How do you get a small helical protein to grip a sheet of beta strands? At this site, the strands offer a spread of aliphatic side chains, along with methionine and tryptophan, with charged and polar groups close by. A binder has to cover the greasy surface while giving those polar groups either a partner or access to water.

Our target is a ChrR-like cupin domain-containing protein from Pseudomonadaceae: MSTERAASSALQGRKTIAAKDAHWQPMHVADIKLDGVTMHLLVEADDRWRSYWMKMEAGSRSIMHRHSATEMLIVVEGSVTDCDGAVFRAADVVVYSVGSTHVLSSPRGCTLLVVESCASTLA

We start from this 66-residue helical minibinder: DEERKRRLVDAAVDFLAELIEREGLDPGSEEFQLAVAAVMAALLAYGFDSTEELRRLFEEVERERS

Computed backbone of the complex, before any changes:
Amino acid sequence: MSTERAASSALQGRKTIAAKDAHWQPMHVADIKLDGVTMHLLVEADDRWRSYWMKMEAGSRSIMHRHSATEMLIVVEGSVTDCDGAVFRAADVVVYSVGSTHVLSSPRGCTLLVVESCASTLA
Amino acid sequence: DEERKRRLVDAAVDFLAELIEREGLDPGSEEFQLAVAAVMAALLAYGFDSTEELRRLFEEVERERS
């Protein structure tokens, strides 16, 4: 039982890191570095699904990107503004449908959790 | 608190249901299991106490939807 739990990380290829221990890396979208936006990968399941922390400094914004699958975004701290002017705050959850696009901004900064497909799609 | 955690799980259930309904993922497939793993990791990182707590909340939300 315990050896199978230890081997579980090897069998599942899973690694987890608490946000307080995260090593934040610059976030890139389509090879474009997003100024003031960092991320830390939590799980990448077989190149199909991933979840990660995303941190946006005050005044930062993302760039529009099309997703190949439904995306879930959880606001952990602060707030984020979507391109239509909607504002989401701590504990709000947003689900974006397949084929959706979005540009996020965070005038006051935020920390988010994102679950998205890693699958490559035509843009 | 507990109400906030429940709302997050309810939203996660909606996310997973959309994968099945709109994207046609087979709920018995490996692909769906991987999506669930990614969701579980995110919720644990958010600050749910355990996988047992998450499973309990998922069961409660699923039951209320039936």

Every structure and every effect on binding that I describe is computed, with nothing measured. Mutations are always in the binder, and each variant is built on the best design so far.

Let's begin with A12M/E23H/A45V. In helix 1, binder A12 rests on target M72, while binder E23 touches target A69 and hydrogen-bonds to T70. In helix 2, binder A45 sits against target L42, W53 and L113. Relative to the starting design, this variant greatly weakens the predicted association. No reliable pose emerges, so I can't say which mutation is responsible.

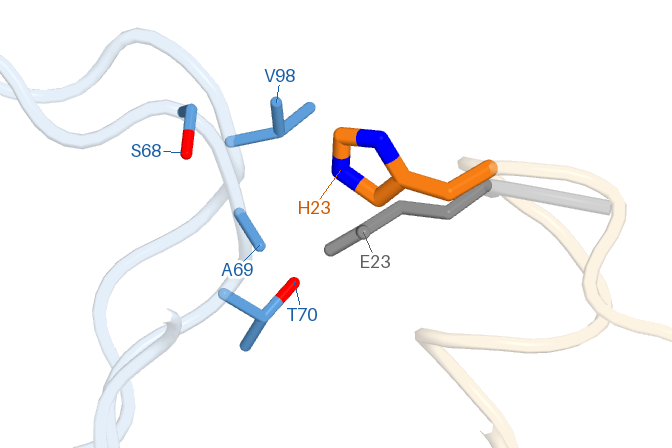
E23H, overlaid on the earlier pose near target A69, T70 and V98, with the old side chain gray, the new one orange and target residues blue. In every panel, a dashed line is a polar contact in that particular model; the discussion ignores those that don't recur across predictions.

L8M changes a helix 1 leucine that lies against target V93. The model reports severely impaired binding, and it cannot place the binder with confidence. Methionine is also hydrophobic, so I suspect that leucine's particular shape matters here.

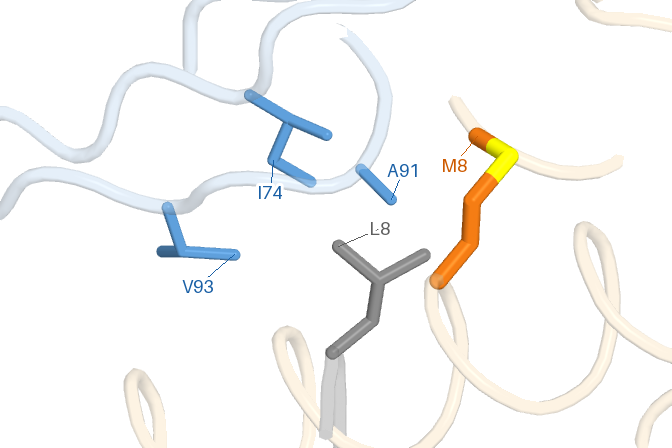
L8M beside target I74, A91 and V93.

Farther along that helix, E18N replaces a glutamate that touches target T70 and hydrogen-bonds to S97. The thing to know about E18N is that it sharply weakens the predicted interaction. There is no trustworthy pose to inspect, but asparagine is shorter and neutral, so glutamate's reach or charge may be needed.

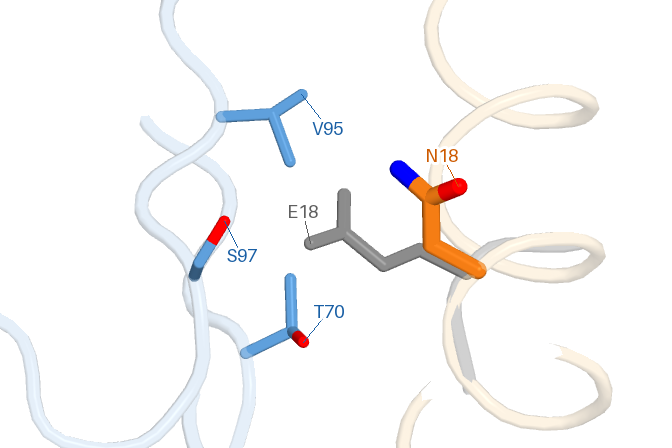
E18N, overlaid on the earlier pose near target T70, V95 and S97.

R55D reverses a charge in helix 3, where the arginine has no lasting contact with the target. If I had to sum up the prediction in a word, it'd be better, and we carry R55D forward. The aspartate has no lasting contact either, although binder V39 now reaches target V115. The effect may be indirect; the contacts don't explain it.

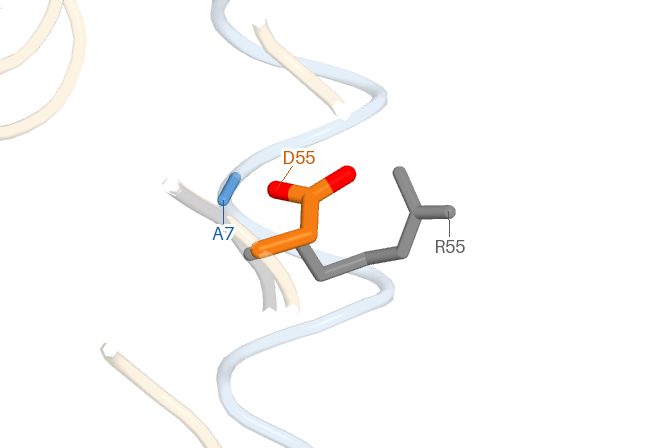
R55D and target A7, with the old binder overlaid on the new pose.

V39I adds a carbon to that same helix 2 valine, which nestles against target M72 and V115. With V39I, the binder's modelled hold loosens dramatically. The pose becomes uncertain, and my inference is that this spot has little room to spare.

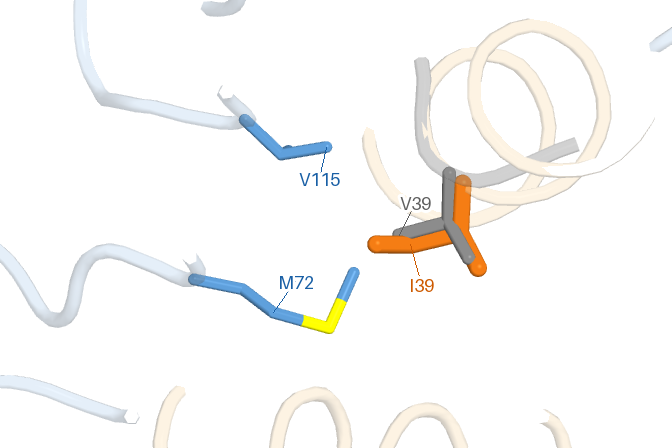
V39I, overlaid on the earlier pose near target M72 and V115.

Staying in helix 2, consider L34W/V36R/Y46L. Binder L34 touches target A45, binder V36 has no regular partner, and binder Y46 covers target I74, V76 and L113. Relative to the best design so far, the computed association is much weaker. Yet the tryptophan spreads over target A45, D46 and W49, and the leucine keeps the tyrosine's partners and adds target W53. The arginine finds no steady partner. Elsewhere, binder R4 loses target A91 and binder V39 loses target V115, so the new packing may shift the whole fit.

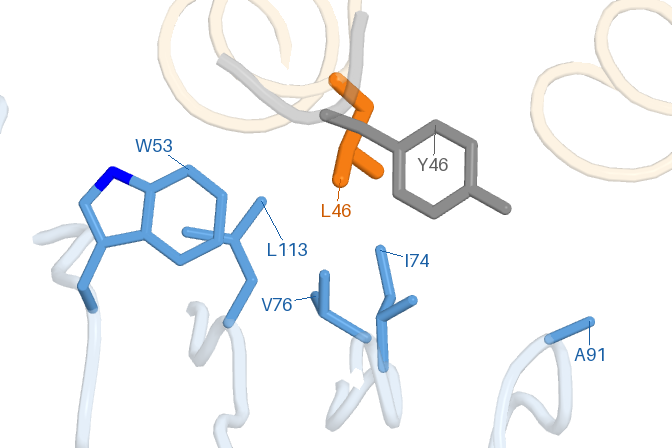
Y46L among target W53, I74, V76 and L113.

In R7H/L34G, we change a helix 1 arginine with no steady partner, together with the leucine on target A45. The model's output is improved binding, so both mutations stay. The histidine only brushes target A91, the glycine grazes target A45 and W49, and binder A38 gains contact with target R50. Less bulk may let helix 2 settle against the strands, though neither mutation is tested alone.

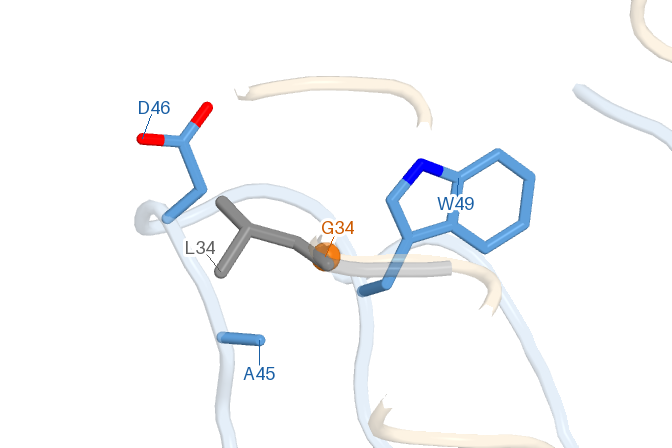
L34G beside target A45, D46 and W49.

Now take E23D/A38S/A45E. Binder E23 still meets target A69 and T70, and here forms a salt bridge with R48. Binder A38 touches target W49 and R50, with a backbone hydrogen bond to S51, and binder A45 faces target L42, W53 and L113. What you should know is that this variant weakens the predicted interaction. The aspartate keeps the bonds to target T70 and adds V98 but loses the salt bridge, and the serine loses target W49. The new glutamate hydrogen-bonds to target W53, which may not repay the cost of putting a charge in greasy surroundings.

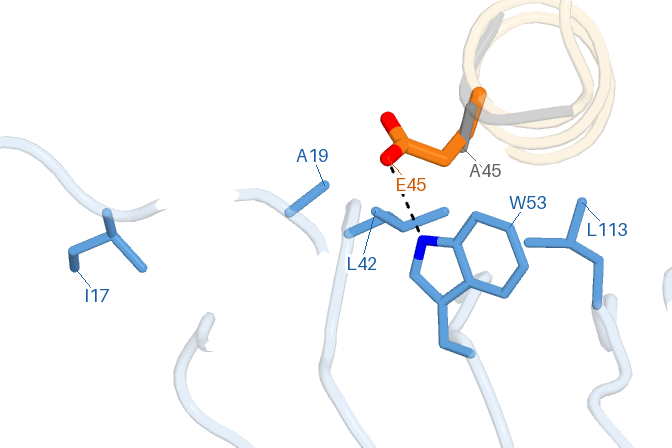
Binder mutation A45E among target L42, W53 and L113.

A11S/A38R/A45H changes those same helix 2 alanines, plus one in helix 1 that rests on target V93. In a word, the prediction is worse, and by a wide margin. The model finds no convincing pose. Crowding by arginine and histidine is plausible, but we can't separate the mutations.

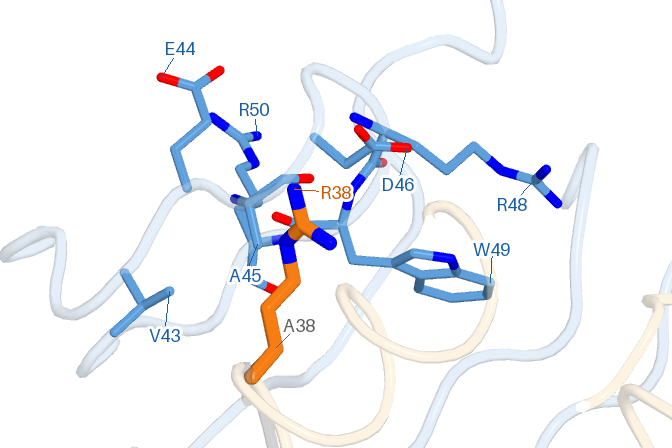
A38R, overlaid on the earlier pose near target V43, A45, W49 and R50.

What about A37E/M40Y/E62L? Binder A37 grazes target V43, while binder M40, also in helix 2, and E62, in helix 3, make no sustained contact. With these mutations, the predicted hold tightens, and all three are kept. The glutamate now lies against target V43 and A45, and the other two still lack partners. Its longer side chain may supply useful packing, though changes within the binder could matter too.

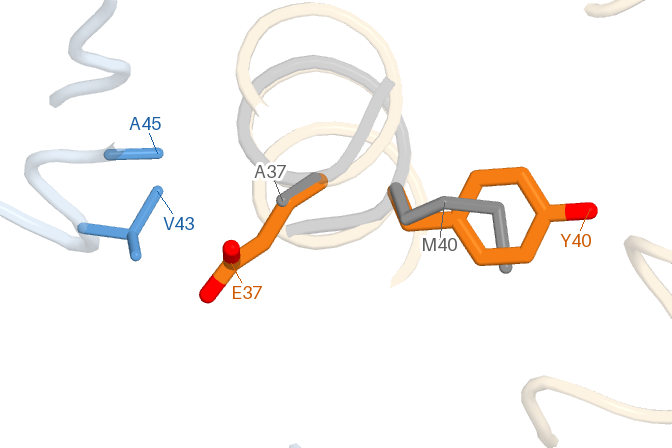
A37E and M40Y with target V43 and A45.

That brings us to F15I/L19I/L44A. Binder F15 spans target W49, T70, E71, M72, V95 and V115. A turn along helix 1, binder L19 touches target W49 and T70, while in helix 2 binder L44 skims target T16. Compared with the best design so far, the predicted association is far weaker. Binder I15 retains only target T70, M72 and V95, binder I19 loses target T70, and the alanine still skims target T16. Isoleucine probably can't cover the surface that the aromatic ring does.

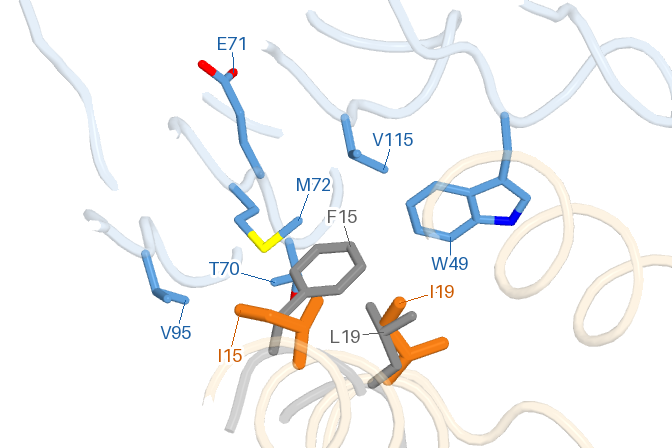
F15I and L19I against target W49, T70, M72, V95 and V115.

A11G/E23D/E31D shortens each residue by a carbon. Binder A11 rests on target V93, and binder E23 hydrogen-bonds to target T70 while touching A69 and V98. In helix 2, binder E31 has a salt bridge to target R48 and a backbone hydrogen bond with W49. The model returns improved binding, and this becomes the best design so far. Both aspartates preserve those polar links, and binder D31 adds a hydrogen bond to target W49. The glycine makes only glancing contacts, while binder H7 now hydrogen-bonds to the backbone of target A91. Shorter residues may allow a closer approach, but the credit belongs to the set.

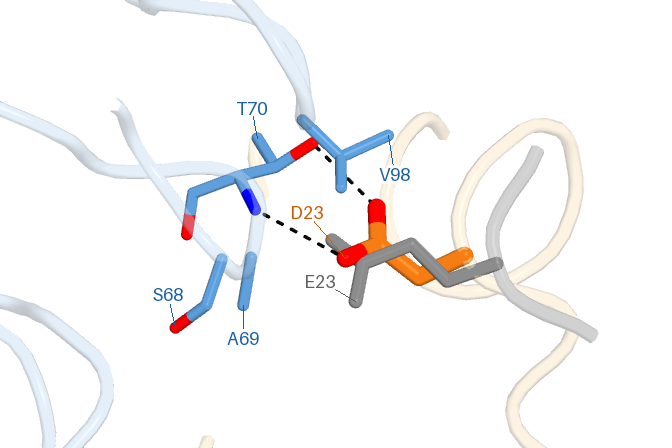
E23D beside target A69, T70 and V98.

L25P sits in the loop between helices 1 and 2, where the leucine leans on target W49. The point about L25P is that it weakens the computed interaction. Proline makes no persistent contact, and binder D23 loses target V98. The likely cost is poorer cover for the tryptophan, perhaps along with a reshaped loop.

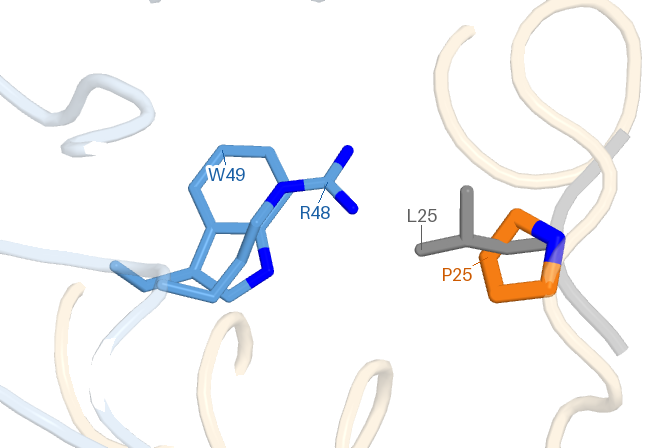
L25P near target R48 and W49.

R4Q/L25I/A42G changes that leucine too, along with binder R4, which touches target A91, and binder A42, which lightly meets target L42, S51, L113 and V115. My one-word summary of this prediction is worse. The glutamine keeps its contact, but the isoleucine merely brushes target R48 and W49, the glycine loses target V115, and binder Y46 loses target L113. Small packing losses may be adding up.

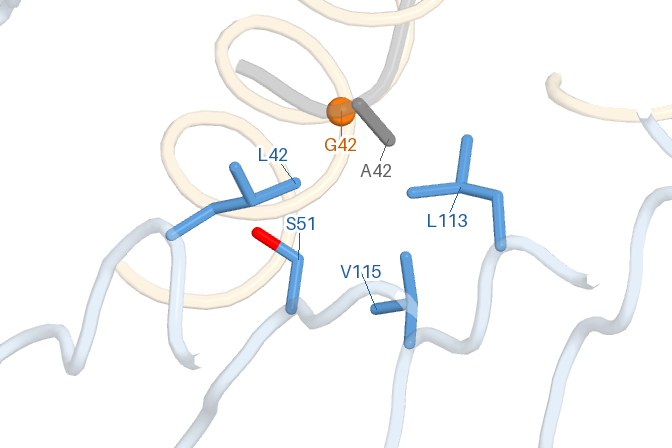
A42G facing target L42, S51, L113 and V115.

F15T/D31L replaces the ring lying across the target's M72 patch and the aspartate bonded to target R48 and W49. With this pair, the expected hold loosens greatly. We get no dependable pose, but the chemistry suggests a double mismatch: a small polar residue on a greasy patch, and a hydrocarbon facing a charge.

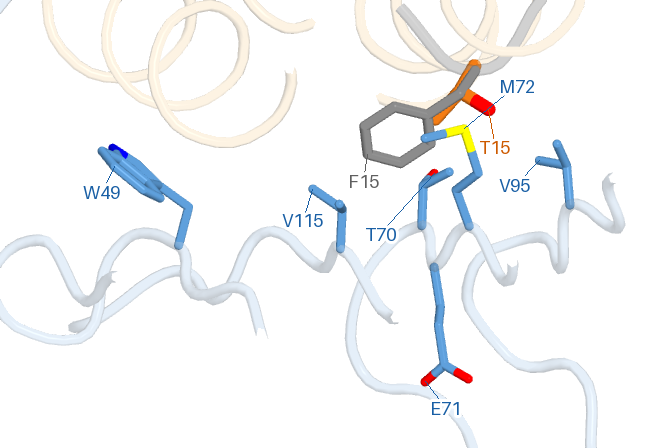
F15T with target T70, M72, V95 and V115.

In L8F/D23I/G34F, the leucine starts out against target A91, the aspartate bonds to target T70 and touches V98, and the glycine skims target A45 and W49. Against the best design so far, the modelled association is much weaker. Binder F8 reaches target I74, A91 and V93, and binder F34 meets target A45 and D46. The isoleucine touches target A69 and V98, but the hydrogen bonds to T70 are gone. Added hydrophobic contact apparently can't offset lost polar pairing, and the rings may themselves be too bulky.

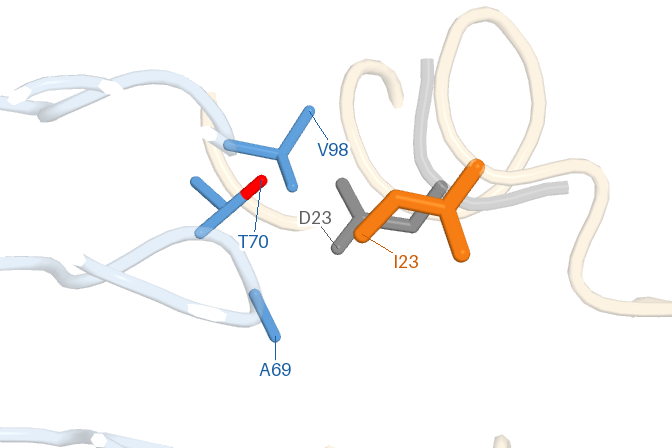
D23I beside target A69, T70 and V98.

Now consider A12L/E18H/A35M. Binder A12 just reaches target M72, binder E18 touches target T70 and hydrogen-bonds to S97, and binder A35 sits on target W49. The model predicts badly impaired binding. All three replacements keep those partners, and the histidine adds target V95. However, binder H7 and D23 lose their hydrogen bonds to the target backbone, at A91 and T70 respectively. The larger side chains may be propping the helices away.

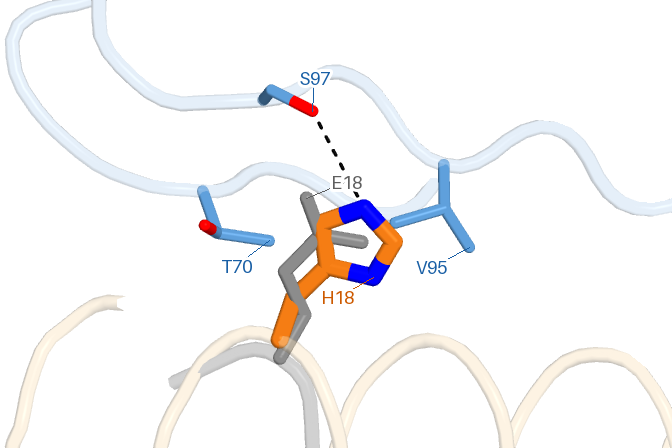
E18H beside target T70, V95 and S97.

So the best design overall carries R7H/A11G/E23D/E31D/L34G/A37E/M40Y/R55D/E62L. Its interface is confidently modelled, and it is predicted to bind far better than the start.

Here is its sequence: DEERKRHLVDGAVDFLAELIERDGLDPGSEDFQGAVEAVYAALLAYGFDSTEELDRLFEEVLRERS

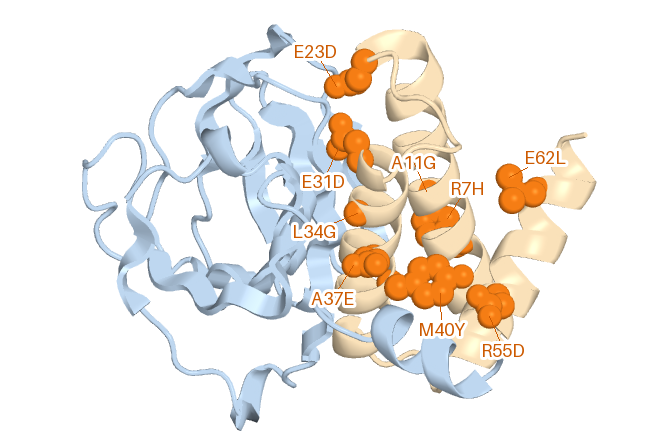
The final complex, with the target pale blue, the binder pale orange and side chains that differ from the start as orange spheres.

What does this target want from a binder? The predictions favor a fitted hydrophobic center, with an aromatic ring at binder position 15 and valine at 39, both against target M72 and V115. Around it they favor leucine at binder position 8, near target A91, and at 25, on target W49. The best design also keeps binder L19 on that tryptophan and binder Y46 over target I74, V76 and L113.

For the polar groups, the predictions favor acidic partners: binder E18 for target S97, binder D23 for target T70, and binder D31 for target R48 and W49. Where the helices face the strands, at binder positions 11, 12, 34, 35, 38 and 45, they favor glycine or alanine. Many of these preferences come from combined mutations, so treat them as inferences. On this evidence, avoid enlarging those small residues, burying a charge beside target W53, or trading hydrogen bonds for extra hydrophobic contact.